# Fitting a minibinder to a basic surface of odorant-binding protein 2b

A surface rich in arginine and lysine poses a chemical problem: a binder must displace water from charged groups while offering them suitable partners in return. Human odorant-binding protein 2b presents such a site to the 86-residue helical minibinder considered here.

Target sequence: LSFTLEEEDITGTWYVKAMVVDKDFPEDRRPRKVSPVKVTALGGGKLEATFTFMREDRCIQKKILMRKTEEPGKYSAYGGRKLMYLQELPRRDHYIFYCKDQHHGGLLHMGKLVGRNSDTNREALEEFKKLVQRKGLSEEDIFTPLQTGSCVPEH

Starting binder sequence: MFEKLVKKFPEYSPKALQLFLKVYKKVISDPDMSEGDLEDLMDEMYEQVFEELEGKITPKQRKYVYKALKMAYKYLKGEVEKMKAQ

In silico complex, binder last:
């Protein structure tokens, strides 16, 4: 295969099932409505995640180039400013996307439980709750964003 | 403080200073810029700078560039907050 099995498993479209965010994330970067995340394998250990969201009535498109590190499942974005941990769950139709932002004199954390379809898997949600606890975040802060279609950025 | 920050940008990464100045100009001219908008500009800056430097610098030089950009972010965040207070 030209890509690792992990890379093949993660490509395609993922729907956000649940999220948790650190309270210190900027208010206008906290997703209330989310699009699906499209993951593309670019070769050379690179993945690109693309999604859209609304910020103060403006459509924002985000493209995140992730470079594989020596640690399996760990990716670096923006020159190391953000660390992304992509964890496959036992059911291959779900992943946890976990991000650590090292920019603010400490770590800001965001976790997403994603799935291939609109269905929510109870076992996957329980695994997500365990990760949230392990990372020192509260299960009470887990929420389900409104899943919408992509928006189109204006000029 | 601005002048001291400019001096911290290494000459081996000319894009870092160029992009910092571009973002600075946007910040001081837009009182409605959100912290999220700044974060997006910083993300792009980091990407372009480290793409420029890929394969061209030592690990020590990379750490120095990262420190300079981190200081630039802290400065720009202060400017965004200052503009919102006006």

The target's basic residues include R29, R55, R58, K62, R67 and R81, accompanied by loops bearing Y78, G79, H103 and H104. The binder faces them with helices 3 and 4. Each candidate derives from the parent sequence, the best design up to that point. All structures and changes in binding come from computation, not experiment.

## 1. G36D/D43V/E47W/R62L

In helix 3, binder D43 forms salt bridges with target K62, R81 and K82 and rests against Y78, while binder E47 pairs with target R67. Binder G36 and R62 only graze target R55 and G79, respectively.

The candidate ranks far worse, and no reliable complex emerges. Removing carboxylates from a basic site is a plausible cause, although the four mutations cannot be judged separately.

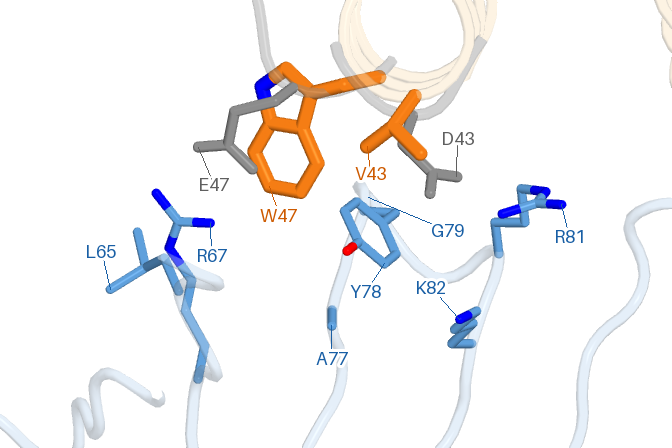
E47W and D43V are shown with target R67, Y78, R81 and K82, with old side chains gray, new ones orange and target residues blue. In every panel, a dashed line is a polar contact in that particular model; the text follows the consensus of the predictions, so the two can differ.

## 2. Y66F

Binder Y66, in helix 4, lies against target R81. Removing its hydroxyl is computed to be favorable, and Y66F enters the parent sequence. The phenylalanine keeps the R81 contact and adds target G80, suggesting that a fully nonpolar side chain settles more easily here.

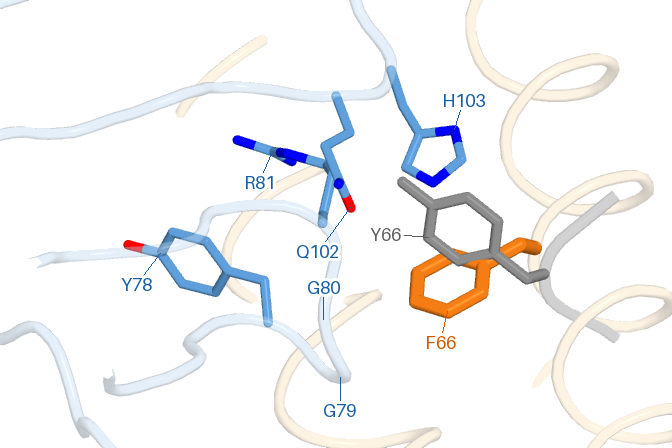
Y66F is shown near target G79, G80 and R81.

## 3. F50L

The ring of binder F50, in helix 3, covers target G79. With leucine, predicted binding is much weaker, and the binder cannot be placed with confidence. Glycine leaves its backbone accessible, and a flat ring probably fits that surface better than a branched side chain.

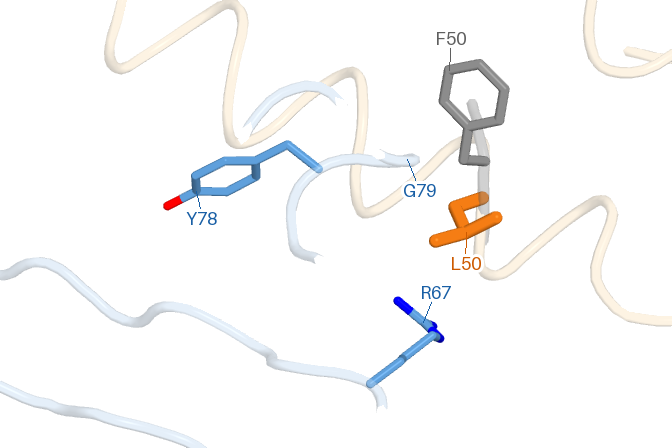
F50L appears with target R67, Y78 and G79.

## 4. D43H

In the parent sequence, binder D43 bridges target K62 and R81 and contacts Y78. Histidine is computed to be strongly unfavorable, leaving no dependable binding geometry. This single mutation isolates position 43, where a larger, mostly neutral ring presumably cannot replace a compact anion between positive groups.

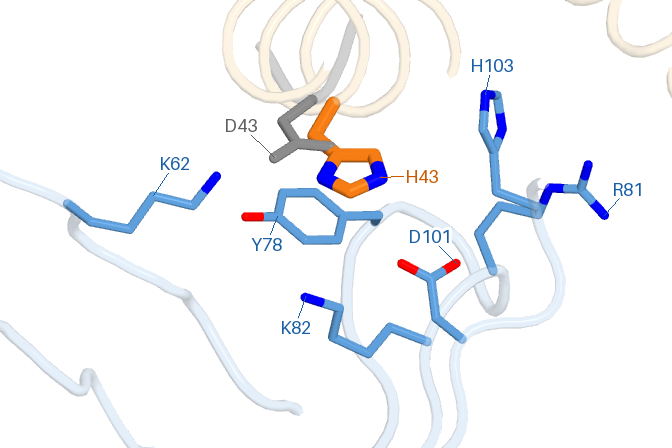
D43H is drawn among target K62, Y78, R81 and K82.

## 5. K70T

Binder K70, in helix 4, only brushes target H103. Predicted binding is essentially unchanged with threonine, so the parent sequence stays. T70 makes no persistent target contact, implying that the lysine's contact contributes little.

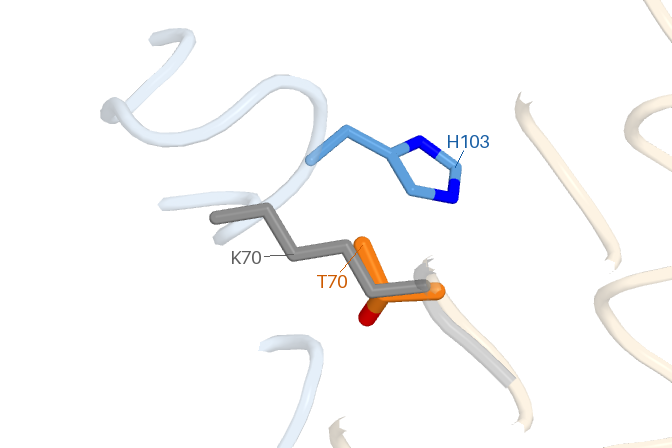
K70T is shown beside target H103.

## 6. S34W/G36W

Binder S34, in a loop, and G36, in helix 3, each lightly touch target R55. The double mutant ranks far worse and has no trustworthy docked arrangement. Bulky indoles may crowd the approach to R55, though either mutation could be responsible.

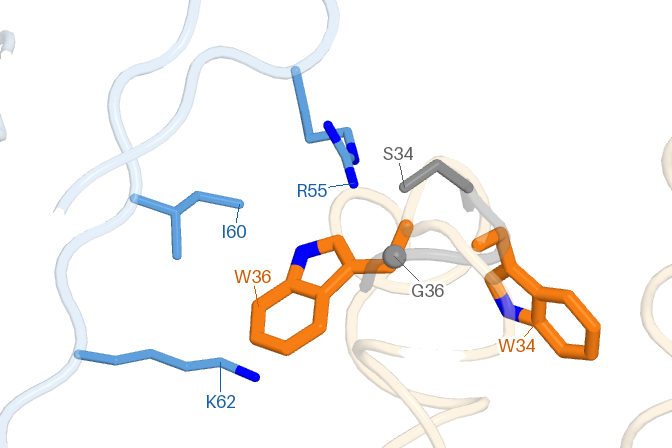
G36W and S34W are shown with target R55, I60 and K62, with the old binder superimposed on the new pose.

## 7. K70N

Asparagine now replaces binder K70, at the fringe of target H103. The candidate ranks about level with the parent sequence and is not retained. N70 skims target Q102 and H103. Elsewhere, binder E35 gains a salt bridge with target R29 but also approaches the like-charged target D28, effects that may offset each other.

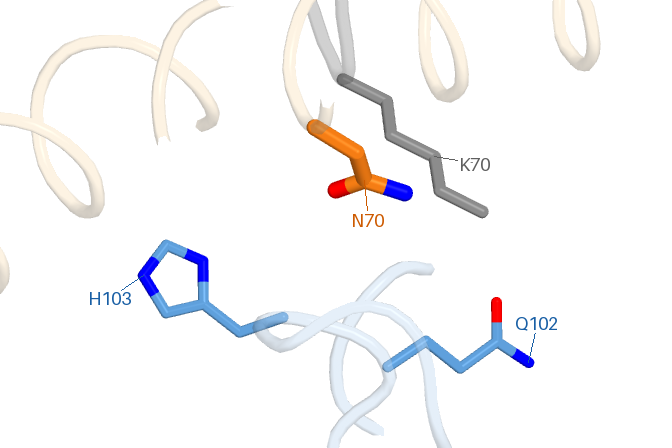
K70N appears near target Q102 and H103.

## 8. Y64K

Binder Y64, in helix 4, has no lasting contact with the target. Lysine leaves predicted binding about the same, and the parent sequence is kept. K64 likewise finds no partner, which may explain the tolerance. Binder E35 gains a salt bridge and a backbone hydrogen bond with target R29, so added contacts need not improve the ranking.

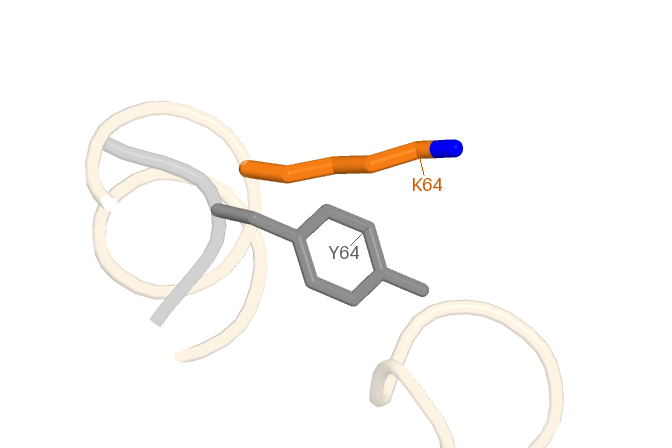
Y64K is shown with no target residue close enough to draw.

## 9. D32Y/F66L

Binder loop residue D32 makes no consistent target contact, whereas binder F66 lies against target G80 and R81. Predicted binding is stronger, and both mutations pass into the parent sequence.

Y32 still has no regular partner. L66 retains target R81, and binder F50 now also reaches target Y78. The smaller nonpolar residue may let the neighboring surfaces settle together, but its effect is not separated from that of D32Y.

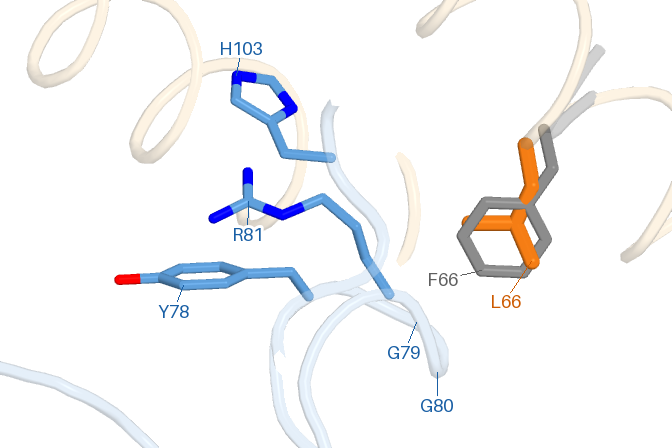
F66L is drawn with target Y78, G80 and R81.

## 10. S34R

Binder S34 makes glancing contact with target R55 and E56. Arginine is computed to be unfavorable and is not carried forward.

R34 forms a salt bridge with target E56, and other contacts appear elsewhere. However, binder D37 loses its salt bridge with target R55, and binder R62 loses its hydrogen bond to target G79. These losses seem to outweigh the gains.

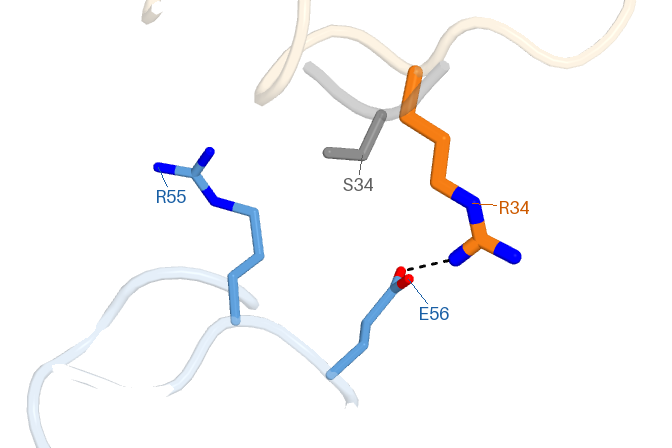
S34R is shown beside target R55 and E56.

## 11. P10A/L17A/R62H/K74F

Binder R62, in helix 4, hydrogen-bonds to the backbone of target G79. Binder P10, L17 and K74, in helices 1, 2 and 4, lack sustained target contacts. The candidate ranks better and becomes the parent sequence.

H62 preserves the hydrogen bond and also presses against G79, while F74 lies on target H104 and G105. Neither alanine engages the target. Added packing on the target loops is a reasonable explanation, but replacing a helical proline could also help, and no single mutation can take the credit.

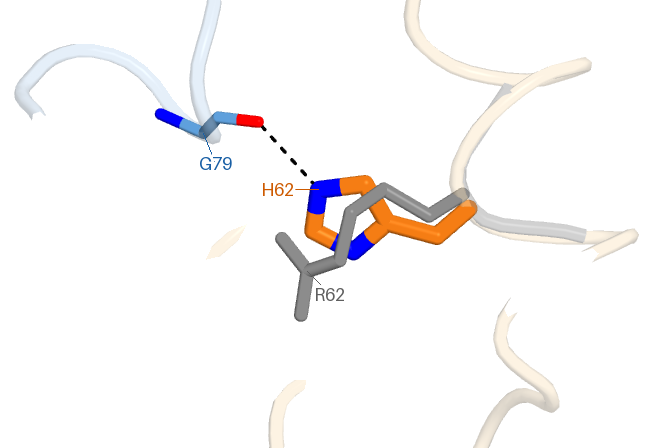
R62H appears next to target G79.

## 12. D40E/F50T

Binder D40 pairs with target R55 and K62, and binder F50 covers target Y78 and G79. Predicted binding is reduced, so the parent sequence stands.

The binder shifts on the target. E40 pairs with target R29 and R55, T50 keeps only target G79, and binder D37 loses its salt bridges with target R55 and R58. New contacts around target P26 and D28 apparently fail to compensate. The longer acid, the missing ring or both may cause the shift. The contacts do not explain why this pair fares less badly than F50L did in an earlier parent sequence.

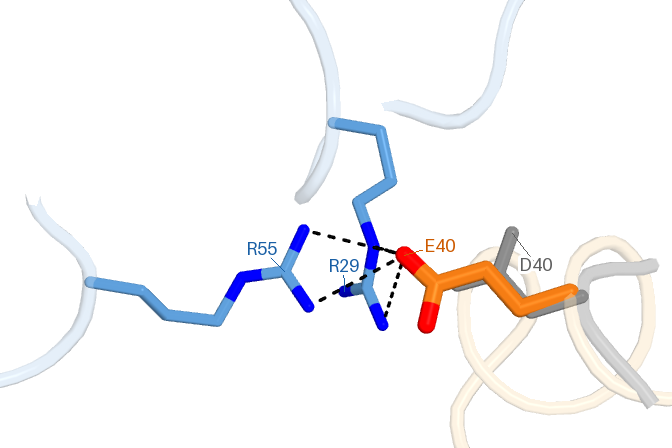
D40E is shown with target R29 and R55, with the old binder overlaid on the new pose.

## 13. D37W/Y46M/E54Y/F74Y

Binder D37 pairs with target R55 and R58, and binder loop residue E54 with target R67. Binder Y46 rests on target Y78 and R81, and binder F74 on target H104 and G105.

Together, the mutations greatly reduce predicted binding, and the modelled complex is too uncertain to interpret. The lost negative charges are likely contributors, though altered packing at positions 46 and 74 may share the blame.

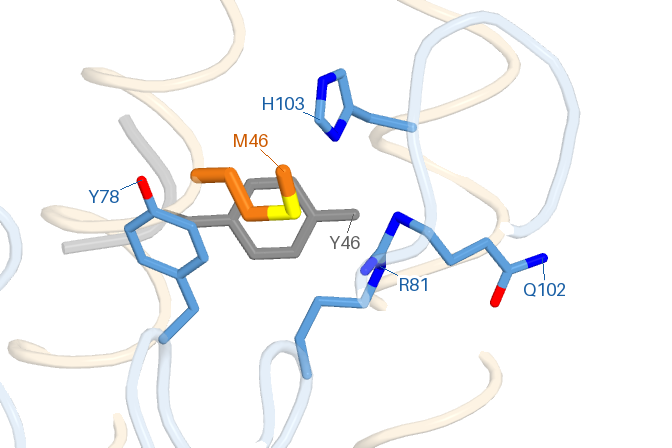
Y46M is drawn near target Y78, R81 and H103.

## 14. E39N/D43Y/Y46E/E54D

Binder E39 pairs with target R29, contacts H103 and hydrogen-bonds to H104. Binder D43 bridges target K62 and R81, binder Y46 lies against target Y78 and R81, and binder E54 pairs with target R67.

This candidate ranks far worse, with no credible placement on the target. Losing D43 could be sufficient, as D43H suggests, but the other mutations are not tested alone.

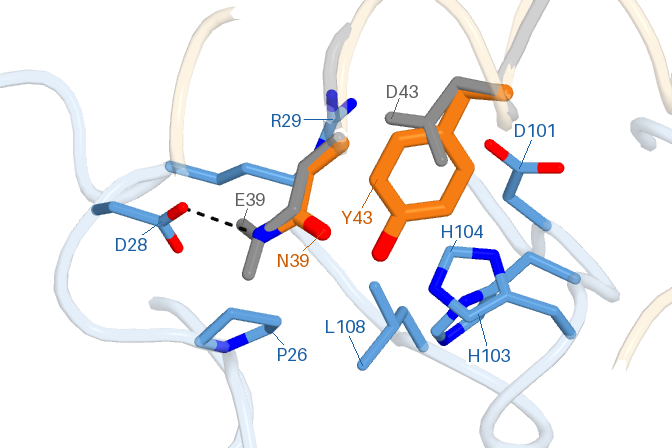
D43Y and E39N are shown with target R29, H103 and H104, with the old binder superimposed on the new pose.

## What the target asks of a binder

Candidate 11 is the best design overall and ranks far better than the start. It carries P10A/L17A/D32Y/R62H/Y66L/K74F, and its interface is predicted with confidence.

Final binder sequence: MFEKLVKKFAEYSPKAAQLFLKVYKKVISDPYMSEGDLEDLMDEMYEQVFEELEGKITPKQHKYVLKALKMAYFYLKGEVEKMKAQ

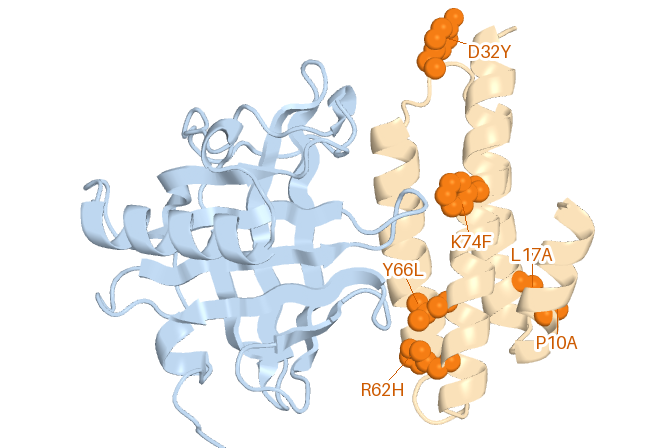
The final complex shows the target in pale blue and the binder in pale orange, with side chains that differ from the start as orange spheres.

The predictions favor an acidic face along binder helix 3 and the following loop. Binder D37, E39, D40, D43, E47 and E54 meet the target's arginines and K62, with the clearest evidence for aspartate at position 43. Beside these acids, the aromatic binder residues Y46 and F50 cover the target's Y78 loop.

On helix 4, the favored designs have a nonpolar residue at 66 and a hydrogen-bond donor at 62, and the best places aromatic rings at 73 and 74 against target H103 to G105. Binder positions 64 and 70 tolerate the mutations tried.

The predictions argue against removing the interface acids, giving up the ring at 50, or adding bulk around binder positions 34 and 36. They favor designs that extend packing over the target's loops while leaving the existing salt bridges in place.